User: The target is the multiple antibiotic resistance protein MarR.

Target sequence: MNKLRQGGFLMARIHQVSGRVFAGRLRGAGIEINPAQGRILFALWQQDGIPIQTLKERTSLEKSTLTSMLDRLEEAGFVRRRPSLRDRRQILIERTDKDLALERAYTAVSREMTDLYYRGFGDEEIERFESYLRRIFENLDRAEKEEKA

Starting minibinder: MTLEELDKKIEEIYKLFGKFEKKLKKAAKKSGGSSEEALEYLLHALSVLFDRFMFFANEWLQAKQ

Backbone model:
């Protein structure tokens, strides 16, 4: 073994550093949402104004957990509860203007990360690089499926 | 990927969150001192699942634009 390959080491380091940079930029933009709250908010970004029962089913959260997190999100101003006009026994969870601003801020940070990641690369370089990564993934995915067979 | 394809991927991930989190809760409650290996495996699996969620959620936000 005369040559040590660095690909795996580099990929691990890139993932770790990217995560820290992303977290830092989110904090700099004032975004302080924990992962569980993010799962709830993203479901509302996909579909606003849905019943609590639908949100529970969508996110696969237990009711007590979802209720507690919704209380915190409502107190923070990201969501509001409103009775359904069609079925008064249903409570709808609606997005607020603060949440709409949150989605825009998060999206902007996400774009900044993409731009930072490939800064200085041409389109053909990016496509080639990603094709190599895909080949490695396919090799590993095949190996994993064979182990489960 | 289209928004429809991304929605489907995200739906699968939400279901997996429920599945693994339920297993984690059951493992922690059952023994009070369940095998550290079982809890470590489930925590690792949830960490990987969250990374996948973040990837597809970010792709969804980009595609929505």
């Amino acid at each position: 073994m005369n040559k040590l390959r660095q690909g795996g080491f580099l990929m691990a380091r890139i993932h770790q550093v990217s995560g820290r940079v992303f977290a830092g930029r989110l904090r700099g933009a004032g975004i302080e949402i924990n992962p569980a709250q993010g799962r709830i908010l993203f479901a509302l970004w996909q579909q606003d104004g849905i019943p609590i029962q639908t949100l529970k089913e969508r996110t696969s959260l237990e009711k007590s957990t979802l209720t507690s997190m919704l209380d915190r999100l409502e107190e923070a101003g990201f969501v509001r509860r409103r009775p359904s006009l069609r079925d008064r026994r249903q409570i709808l969870i609606e997005r607020t203007d603060k949440d709409l601003a949150l989605e825009r801020a998060y999206t902007a940070v996400s774009r900044e990360m993409t731009d930072l990641y490939y800064r200085g690369f041409g389109d053909e370089e990016i496509e080639r690089f990603e094709s190599y990564l895909r080949r490695i993934f396919e090799n590993l995915d095949r190996a994993e499926k064979e182990e489960k067979a | 990927m289209t928004l429809e394809e991304l929605d489907k991927k995200i739906e699968e991930i939400y279901k997996l969150f429920g599945k693994f989190e339920k297993k984690l809760k059951k493992a922690a409650k059952k023994s009070g001192g369940s095998s550290e290996e079982a809890l470590e495996y489930l925590l690792h699996a949830l960490s990987v699942l969250f990374d996948r969620f973040m990837f597809f959620a970010n792709e969804w936000l980009q595609a929505k634009q």

All structures and binding effects here are predicted from modelled interfaces, not measured.

Predict the outcome of the binder edits Glu21Ser + Asp51Tyr on complex formation.

Advisor: Complex formation is predicted to be strongly disfavoured, so the starting design remains the parent, the best so far. Glu21 forms a salt bridge with target Arg39, which serine cannot replace, while Asp51 only grazes target His15. The variant has no reliable pose, and either edit could be responsible.

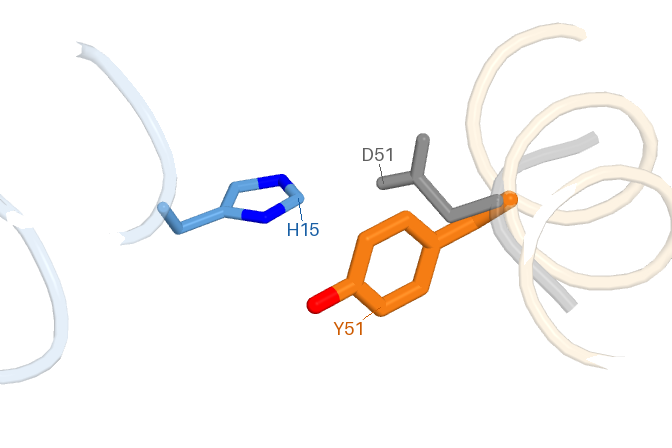
Asp51Tyr near His15, laid onto the parent's pose, with the old side chain gray, the new one orange and target residues blue. These views use one predicted model apiece and draw its polar contacts as dashes; the discussion ignores those that don't recur across predictions.

User: Does Phe17Met weaken the interaction?

Advisor: No, the predicted interaction is essentially unaffected, and the parent stays. Methionine lies against target Arg39 as the ring did, although binder Phe53 loses its contact with that arginine. A flexible hydrophobic side chain seems sufficient here.

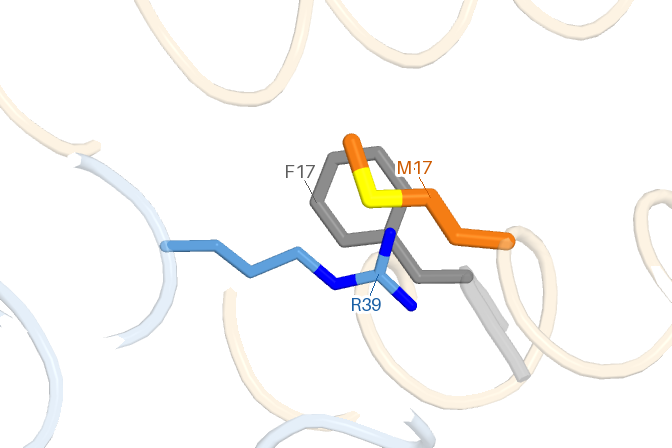
Phe17Met beside target Arg39.

User: Does Glu11Lys + Leu61Val + Gln62Met strengthen binding?

Advisor: No, predicted binding gets weaker. Position 11 makes no lasting contact either way. Leu61 rests on target Trp45, Glu103 and Tyr106, and the shorter valine no longer reaches Glu103. Met62 settles against target Ser110 and Arg111, which glutamine only brushed. Binder Asn58 gains a hydrogen bond to Ser110, while binder Gln65 leaves Arg111. The lost packing may outweigh the gains.

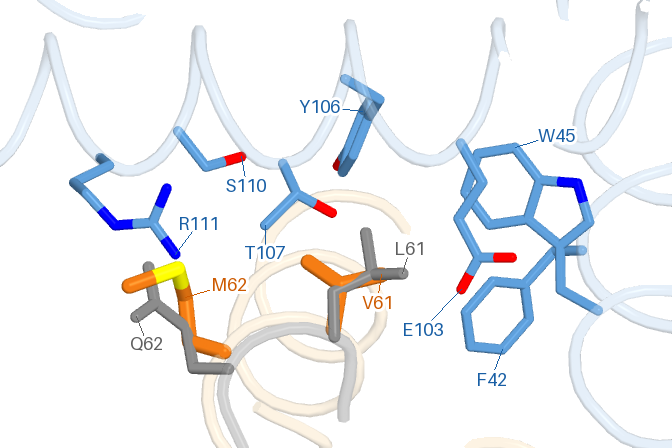
Leu61Val + Gln62Met near target Trp45, Glu103, Tyr106, Ser110 and Arg111.

User: Would Lys15Asp + Gly18Asn + Phe50His tighten or loosen the grip?

Advisor: Loosen it greatly, the predictions say, leaving no dependable pose. Lys15 and Gly18 hardly reach target Ser60, whereas Phe50 sits against target Pro35. A smaller, more polar histidine may cover proline less well, though the charge reversal at 15 or added bulk at 18 could also matter.

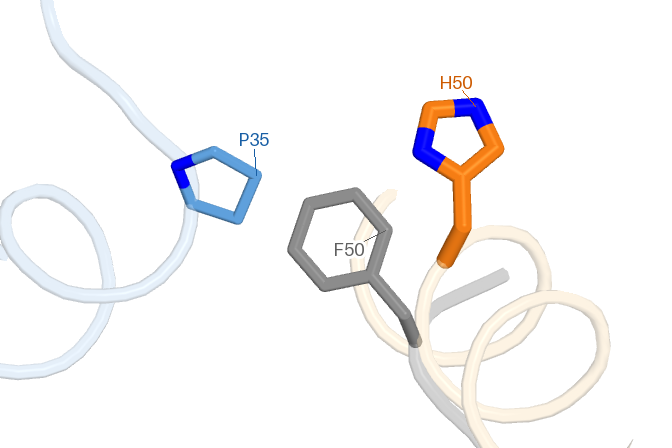
Phe50His beside target Pro35, laid onto the parent's pose.

User: What does Glu11Arg + Phe17Ile + Ala57Arg do to complex formation?

Advisor: It is predicted to be heavily disfavoured, with no trustworthy pose. Glu11 has no steady partner, Phe17 leans on target Arg39, and Ala57 fits against target Phe42. A long, charged arginine probably finds little room in alanine's place, but its effect is not isolated.

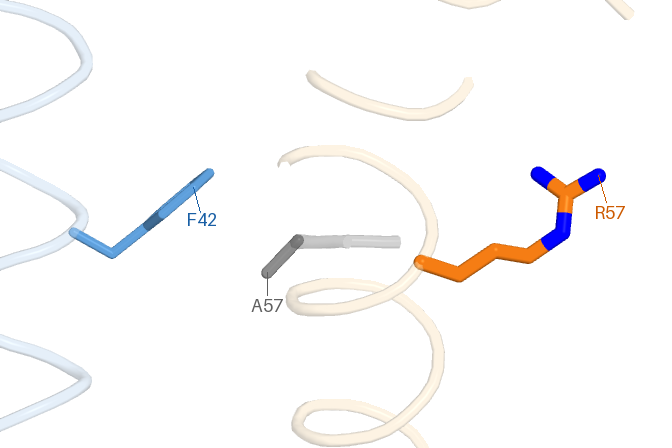
Ala57Arg beside target Phe42, laid onto the parent's pose.

User: Does Glu21Tyr + Trp60His weaken the interaction?

Advisor: Yes, it is predicted to weaken it severely, and the binder cannot be placed with confidence. Tyrosine removes the charge that pairs with target Arg39. Histidine offers much less surface than Trp60, which spans target Phe42, Trp45 and Gln46. Either loss could account for the result.

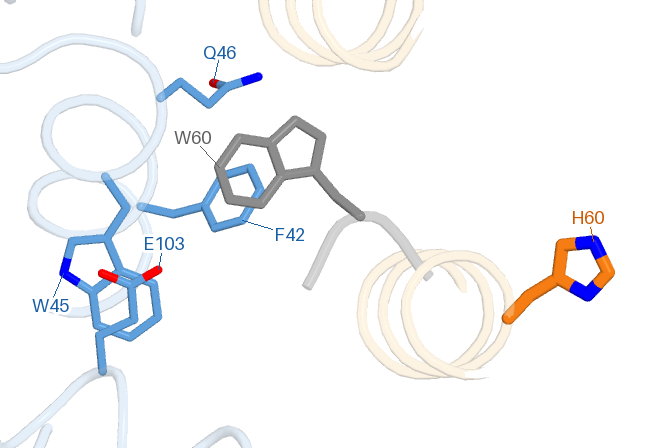
Trp60His near target Phe42, Trp45, Gln46 and Glu103, laid onto the parent's pose.

User: Does Phe53Trp strengthen binding?

Advisor: No, computed binding gets weaker. Tryptophan keeps phenylalanine's contacts with target Arg39 and Phe42 and adds Gly38, while binder Met54 reaches target Phe22. However, binder Tyr14 loses its hydrogen bond to the backbone of target Ala43. The larger ring may nudge its neighbours out of position.

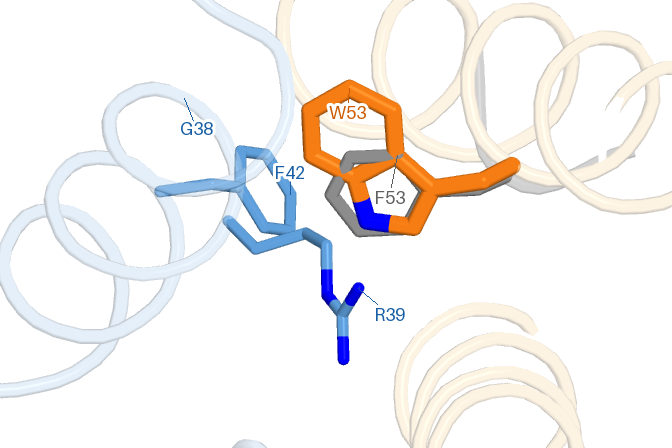
Phe53Trp with target Gly38, Arg39 and Phe42.

User: Would Lys25Arg tighten or loosen the grip?

Advisor: It is expected to loosen it sharply. Lys25, on the binder's first helix, lies against target Glu62 and forms a salt bridge with it. Arginine keeps the charge, yet yields no reliable pose. The contacts do not explain so large an effect.

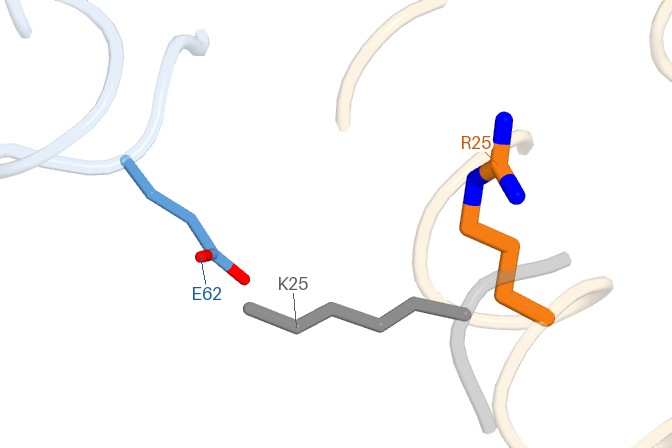
Lys25Arg beside target Glu62, laid onto the parent's pose.

User: Predict the outcome of Tyr14Ile + Phe17Gln on complex formation.

Advisor: It is predicted to be strongly disfavoured, without a credible pose. Tyr14 touches target Arg39, Arg58 and Thr59, hydrogen bonds to the backbone of Arg39 and Ala43, and bonds through its own backbone to Ser60. Isoleucine lacks that reach and the hydroxyl, while glutamine puts a polar group where Phe17 meets Arg39. Their effects cannot be separated.

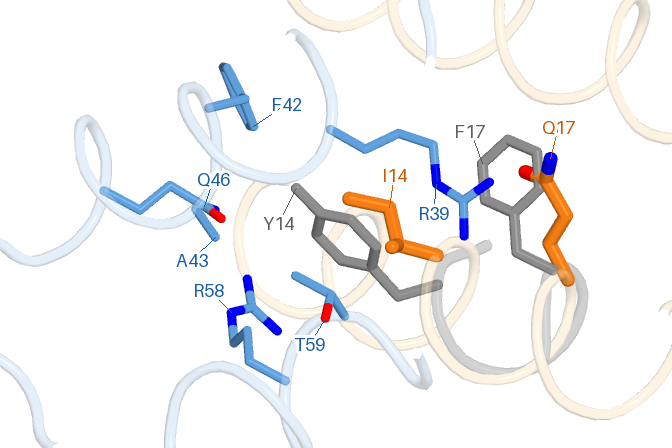
Tyr14Ile + Phe17Gln near target Arg39, Ala43, Arg58 and Thr59, laid onto the parent's pose.

User: Does Glu11Ala + Phe17Tyr weaken the interaction?

Advisor: Yes, the modelled interaction is far weaker, with no settled pose. Since Glu11 makes no steady target contact, suspicion falls on tyrosine's added hydroxyl, which may fit poorly where Phe17 meets target Arg39. An indirect effect of losing Glu11 remains possible.

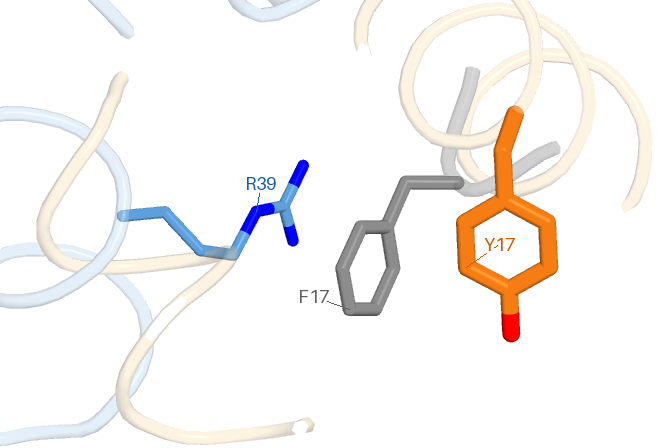
Phe17Tyr beside target Arg39, laid onto the parent's pose.

User: Does Ile10Tyr strengthen binding?

Advisor: No, predicted binding gets much weaker, and no convincing pose emerges. Ile10 nestles against target Phe42, as do binder Phe53, Ala57 and Trp60. That crowded patch probably cannot accommodate a long ring with a polar tip.

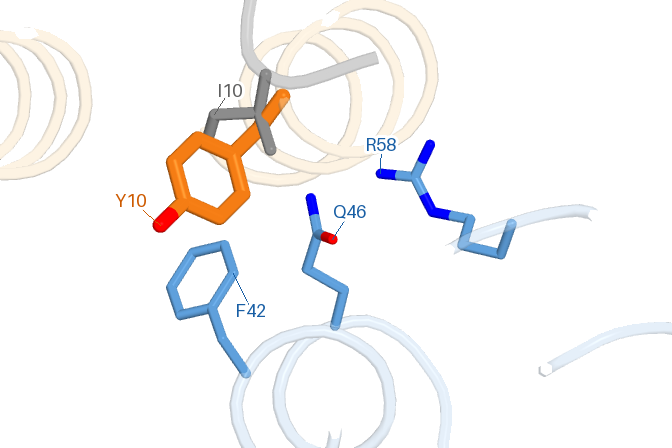
Ile10Tyr near target Phe42, Gln46 and Arg58, laid onto the parent's pose.

User: Would Phe50Trp tighten or loosen the grip?

Advisor: Tighten it, according to the predictions, and this variant becomes the parent. Phe50, on the binder's second helix, covers target Pro35. Tryptophan keeps that contact and extends to Arg39. Its broader ring plausibly suits both proline's nonpolar surface and the arginine side chain.

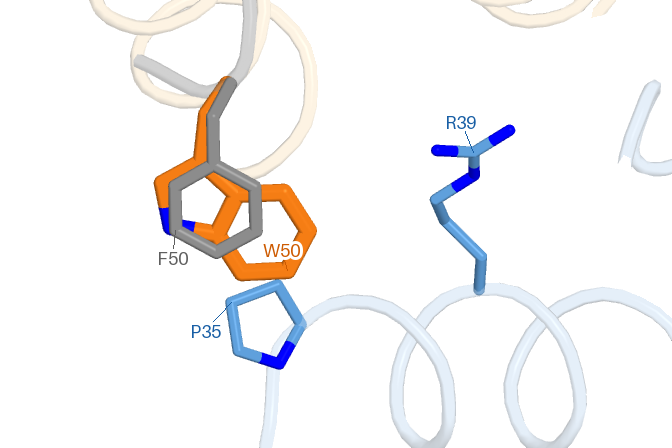
Phe50Trp with target Pro35 and Arg39.

User: How does Lys25Arg + Ser47Ala + Met54Gln affect complex formation?

Advisor: It is predicted to be greatly disfavoured, with no dependable pose. In the parent, Lys25 pairs with target Glu62, Ser47 has no lasting contact, and Met54 rests on target Tyr106. Lys25Arg alone was already very damaging, so this round says little about the other edits.

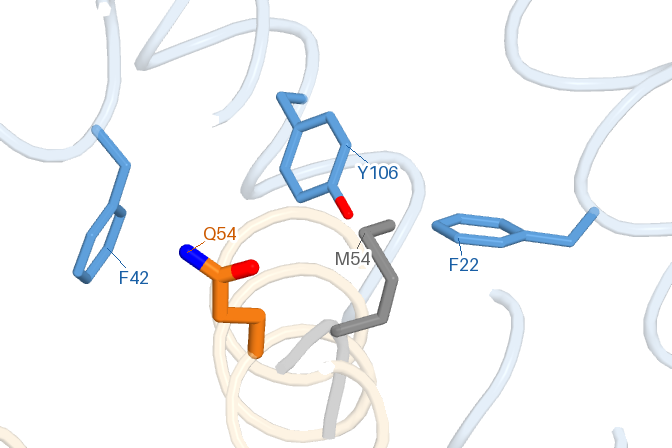
Met54Gln near target Phe22, Phe42 and Tyr106, laid onto the parent's pose.

User: Does Tyr14Thr + Asp51Ser + Asn58Gly weaken the interaction?

Advisor: No, the predicted interaction tightens, and all three edits join Trp50 in the new parent. Of tyrosine's network, Thr14 keeps only the contact with target Thr59. Position 51 gives up the hydrogen bond it makes to target His15 in the previous parent and just skims Gly19. Position 58 trades packing and a hydrogen bond with target Tyr106 for a backbone hydrogen bond to Ser110.

Elsewhere, binder Phe17 gains target Pro35, and Trp50 leaves Arg39 for Ile33 and Asn34. Binder Met54 stops packing against Tyr106, and Gln65 against Thr107. Smaller side chains may let the helices seat differently, though no single edit can take the credit.

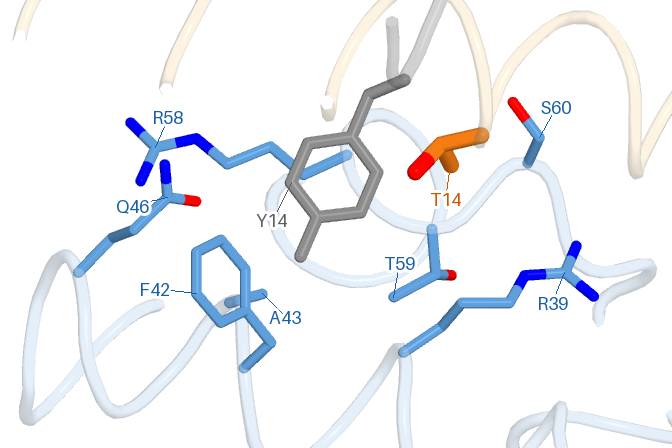
Tyr14Thr near target Arg39, Ala43, Arg58, Thr59 and Ser60.

User: Does Phe17Met + Met54Gln strengthen binding?

Advisor: Yes, it is predicted to strengthen binding, and both edits are carried forward. Met17 stays on target Arg39 but lets go of Pro35. Gln54 keeps methionine's backbone hydrogen bond to target Tyr106 and adds contact with Phe22, perhaps by laying its amide against the ring. Phe17Met was neutral earlier, which points toward Gln54, but that was on a different parent.

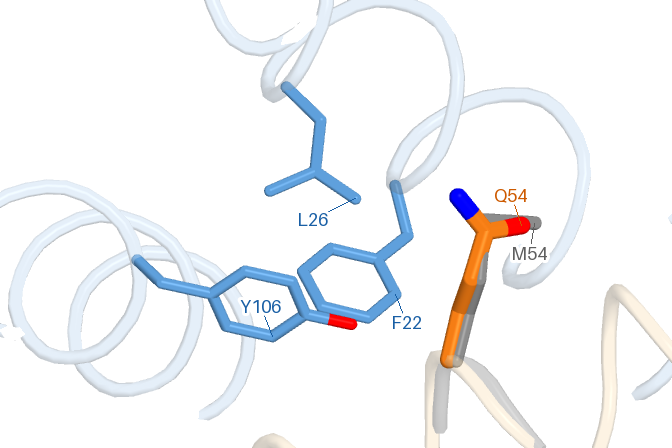
Met54Gln with target Phe22, Leu26 and Tyr106.

User: Would Arg52Leu + Gln62Arg + Gln65Ile tighten or loosen the grip?

Advisor: Loosen it, by prediction, so the parent stays. Position 52 still only grazes target His15, and position 65 target Thr107 and Arg111. In this parent, Gln62 lies against target Ser110 and Arg111 and hydrogen bonds to both the side chain and backbone of Ser110. Arginine loses the backbone bond and brings positive charge near Arg111, either of which may contribute.

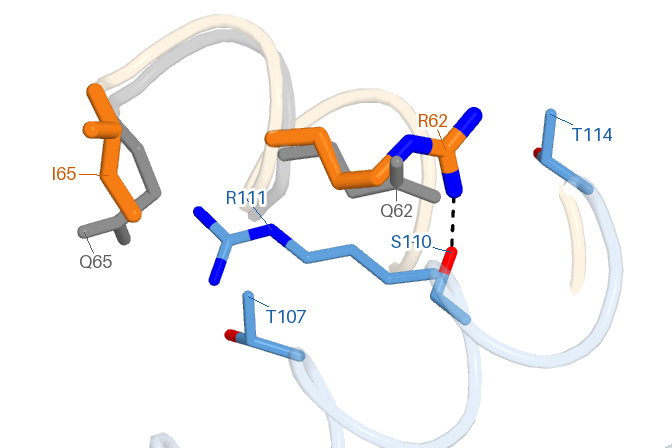
Gln62Arg + Gln65Ile near target Thr107, Ser110, Arg111 and Thr114.

User: Predict the outcome of Met17Tyr + Gln62Tyr on complex formation.

Advisor: It is predicted to be strongly disfavoured, with no reliable pose, and the parent stands. Tyr17 again puts a hydroxyl-bearing ring beside target Arg39, while Tyr62 removes the amide that bonds to target Ser110. Both variants with Tyr17 fare very badly, though neither tests it alone.

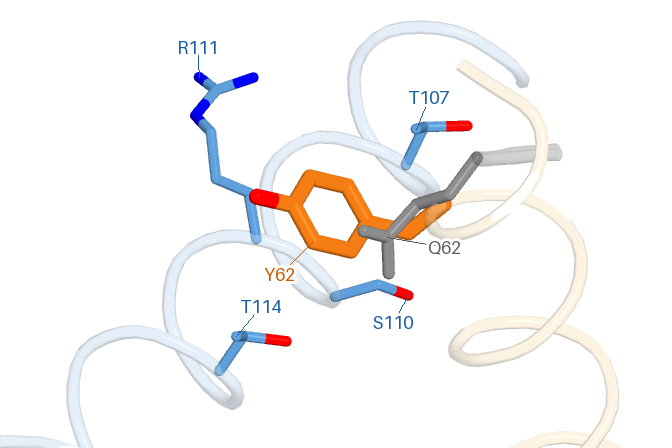
Gln62Tyr near target Thr107, Ser110, Arg111 and Thr114, laid onto the parent's pose.

User: Which design is best overall?

Advisor: The current parent, carrying Tyr14Thr + Phe17Met + Phe50Trp + Asp51Ser + Met54Gln + Asn58Gly. It has a confidently modelled interface and is predicted to bind far better than the starting design.

Final sequence: MTLEELDKKIEEITKLMGKFEKKLKKAAKKSGGSSEEALEYLLHALSVLWSRFQFFAGEWLQAKQ

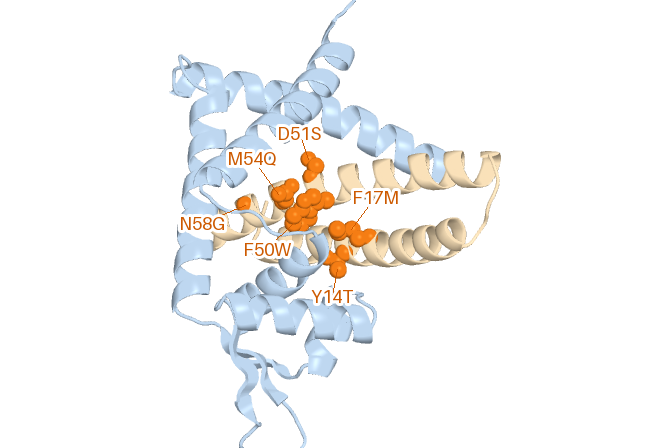
The whole final complex, with the target pale blue, the binder pale orange and side chains that differ from the start as orange spheres.

User: What does this target want from a binder?

Advisor: The predictions favour a closely fitted hydrophobic patch around target Phe42: compact Ile10, Phe53, small Ala57 and broad Trp60, with Leu61 continuing onto target Trp45 and Tyr106. Extra ring bulk is favoured at binder position 50, where tryptophan covers target Ile33, Asn34, Pro35 and Gly38. Methionine or phenylalanine at 17 suits target Arg39.

Polar contacts surround this patch. Binder Glu21, Lys25 and Lys64 pair with target Arg39, Glu62 and Glu103 respectively, and binder Asp7 hydrogen bonds to target Gln46. Binder Gln54 meets target Phe22, and Gln62 bonds to target Ser110. The small residues Thr14, Ser51 and Gly58 are favoured as a set.

The clearest things to avoid, each predicted to weaken binding on its own, are tyrosine at 10, arginine at 25 and tryptophan at 53. With less certainty, since these come only in combinations, the predictions also argue against tyrosine at 17, losing the charge at 21, enlarging 57, shrinking 60 or 61, and replacing Gln62.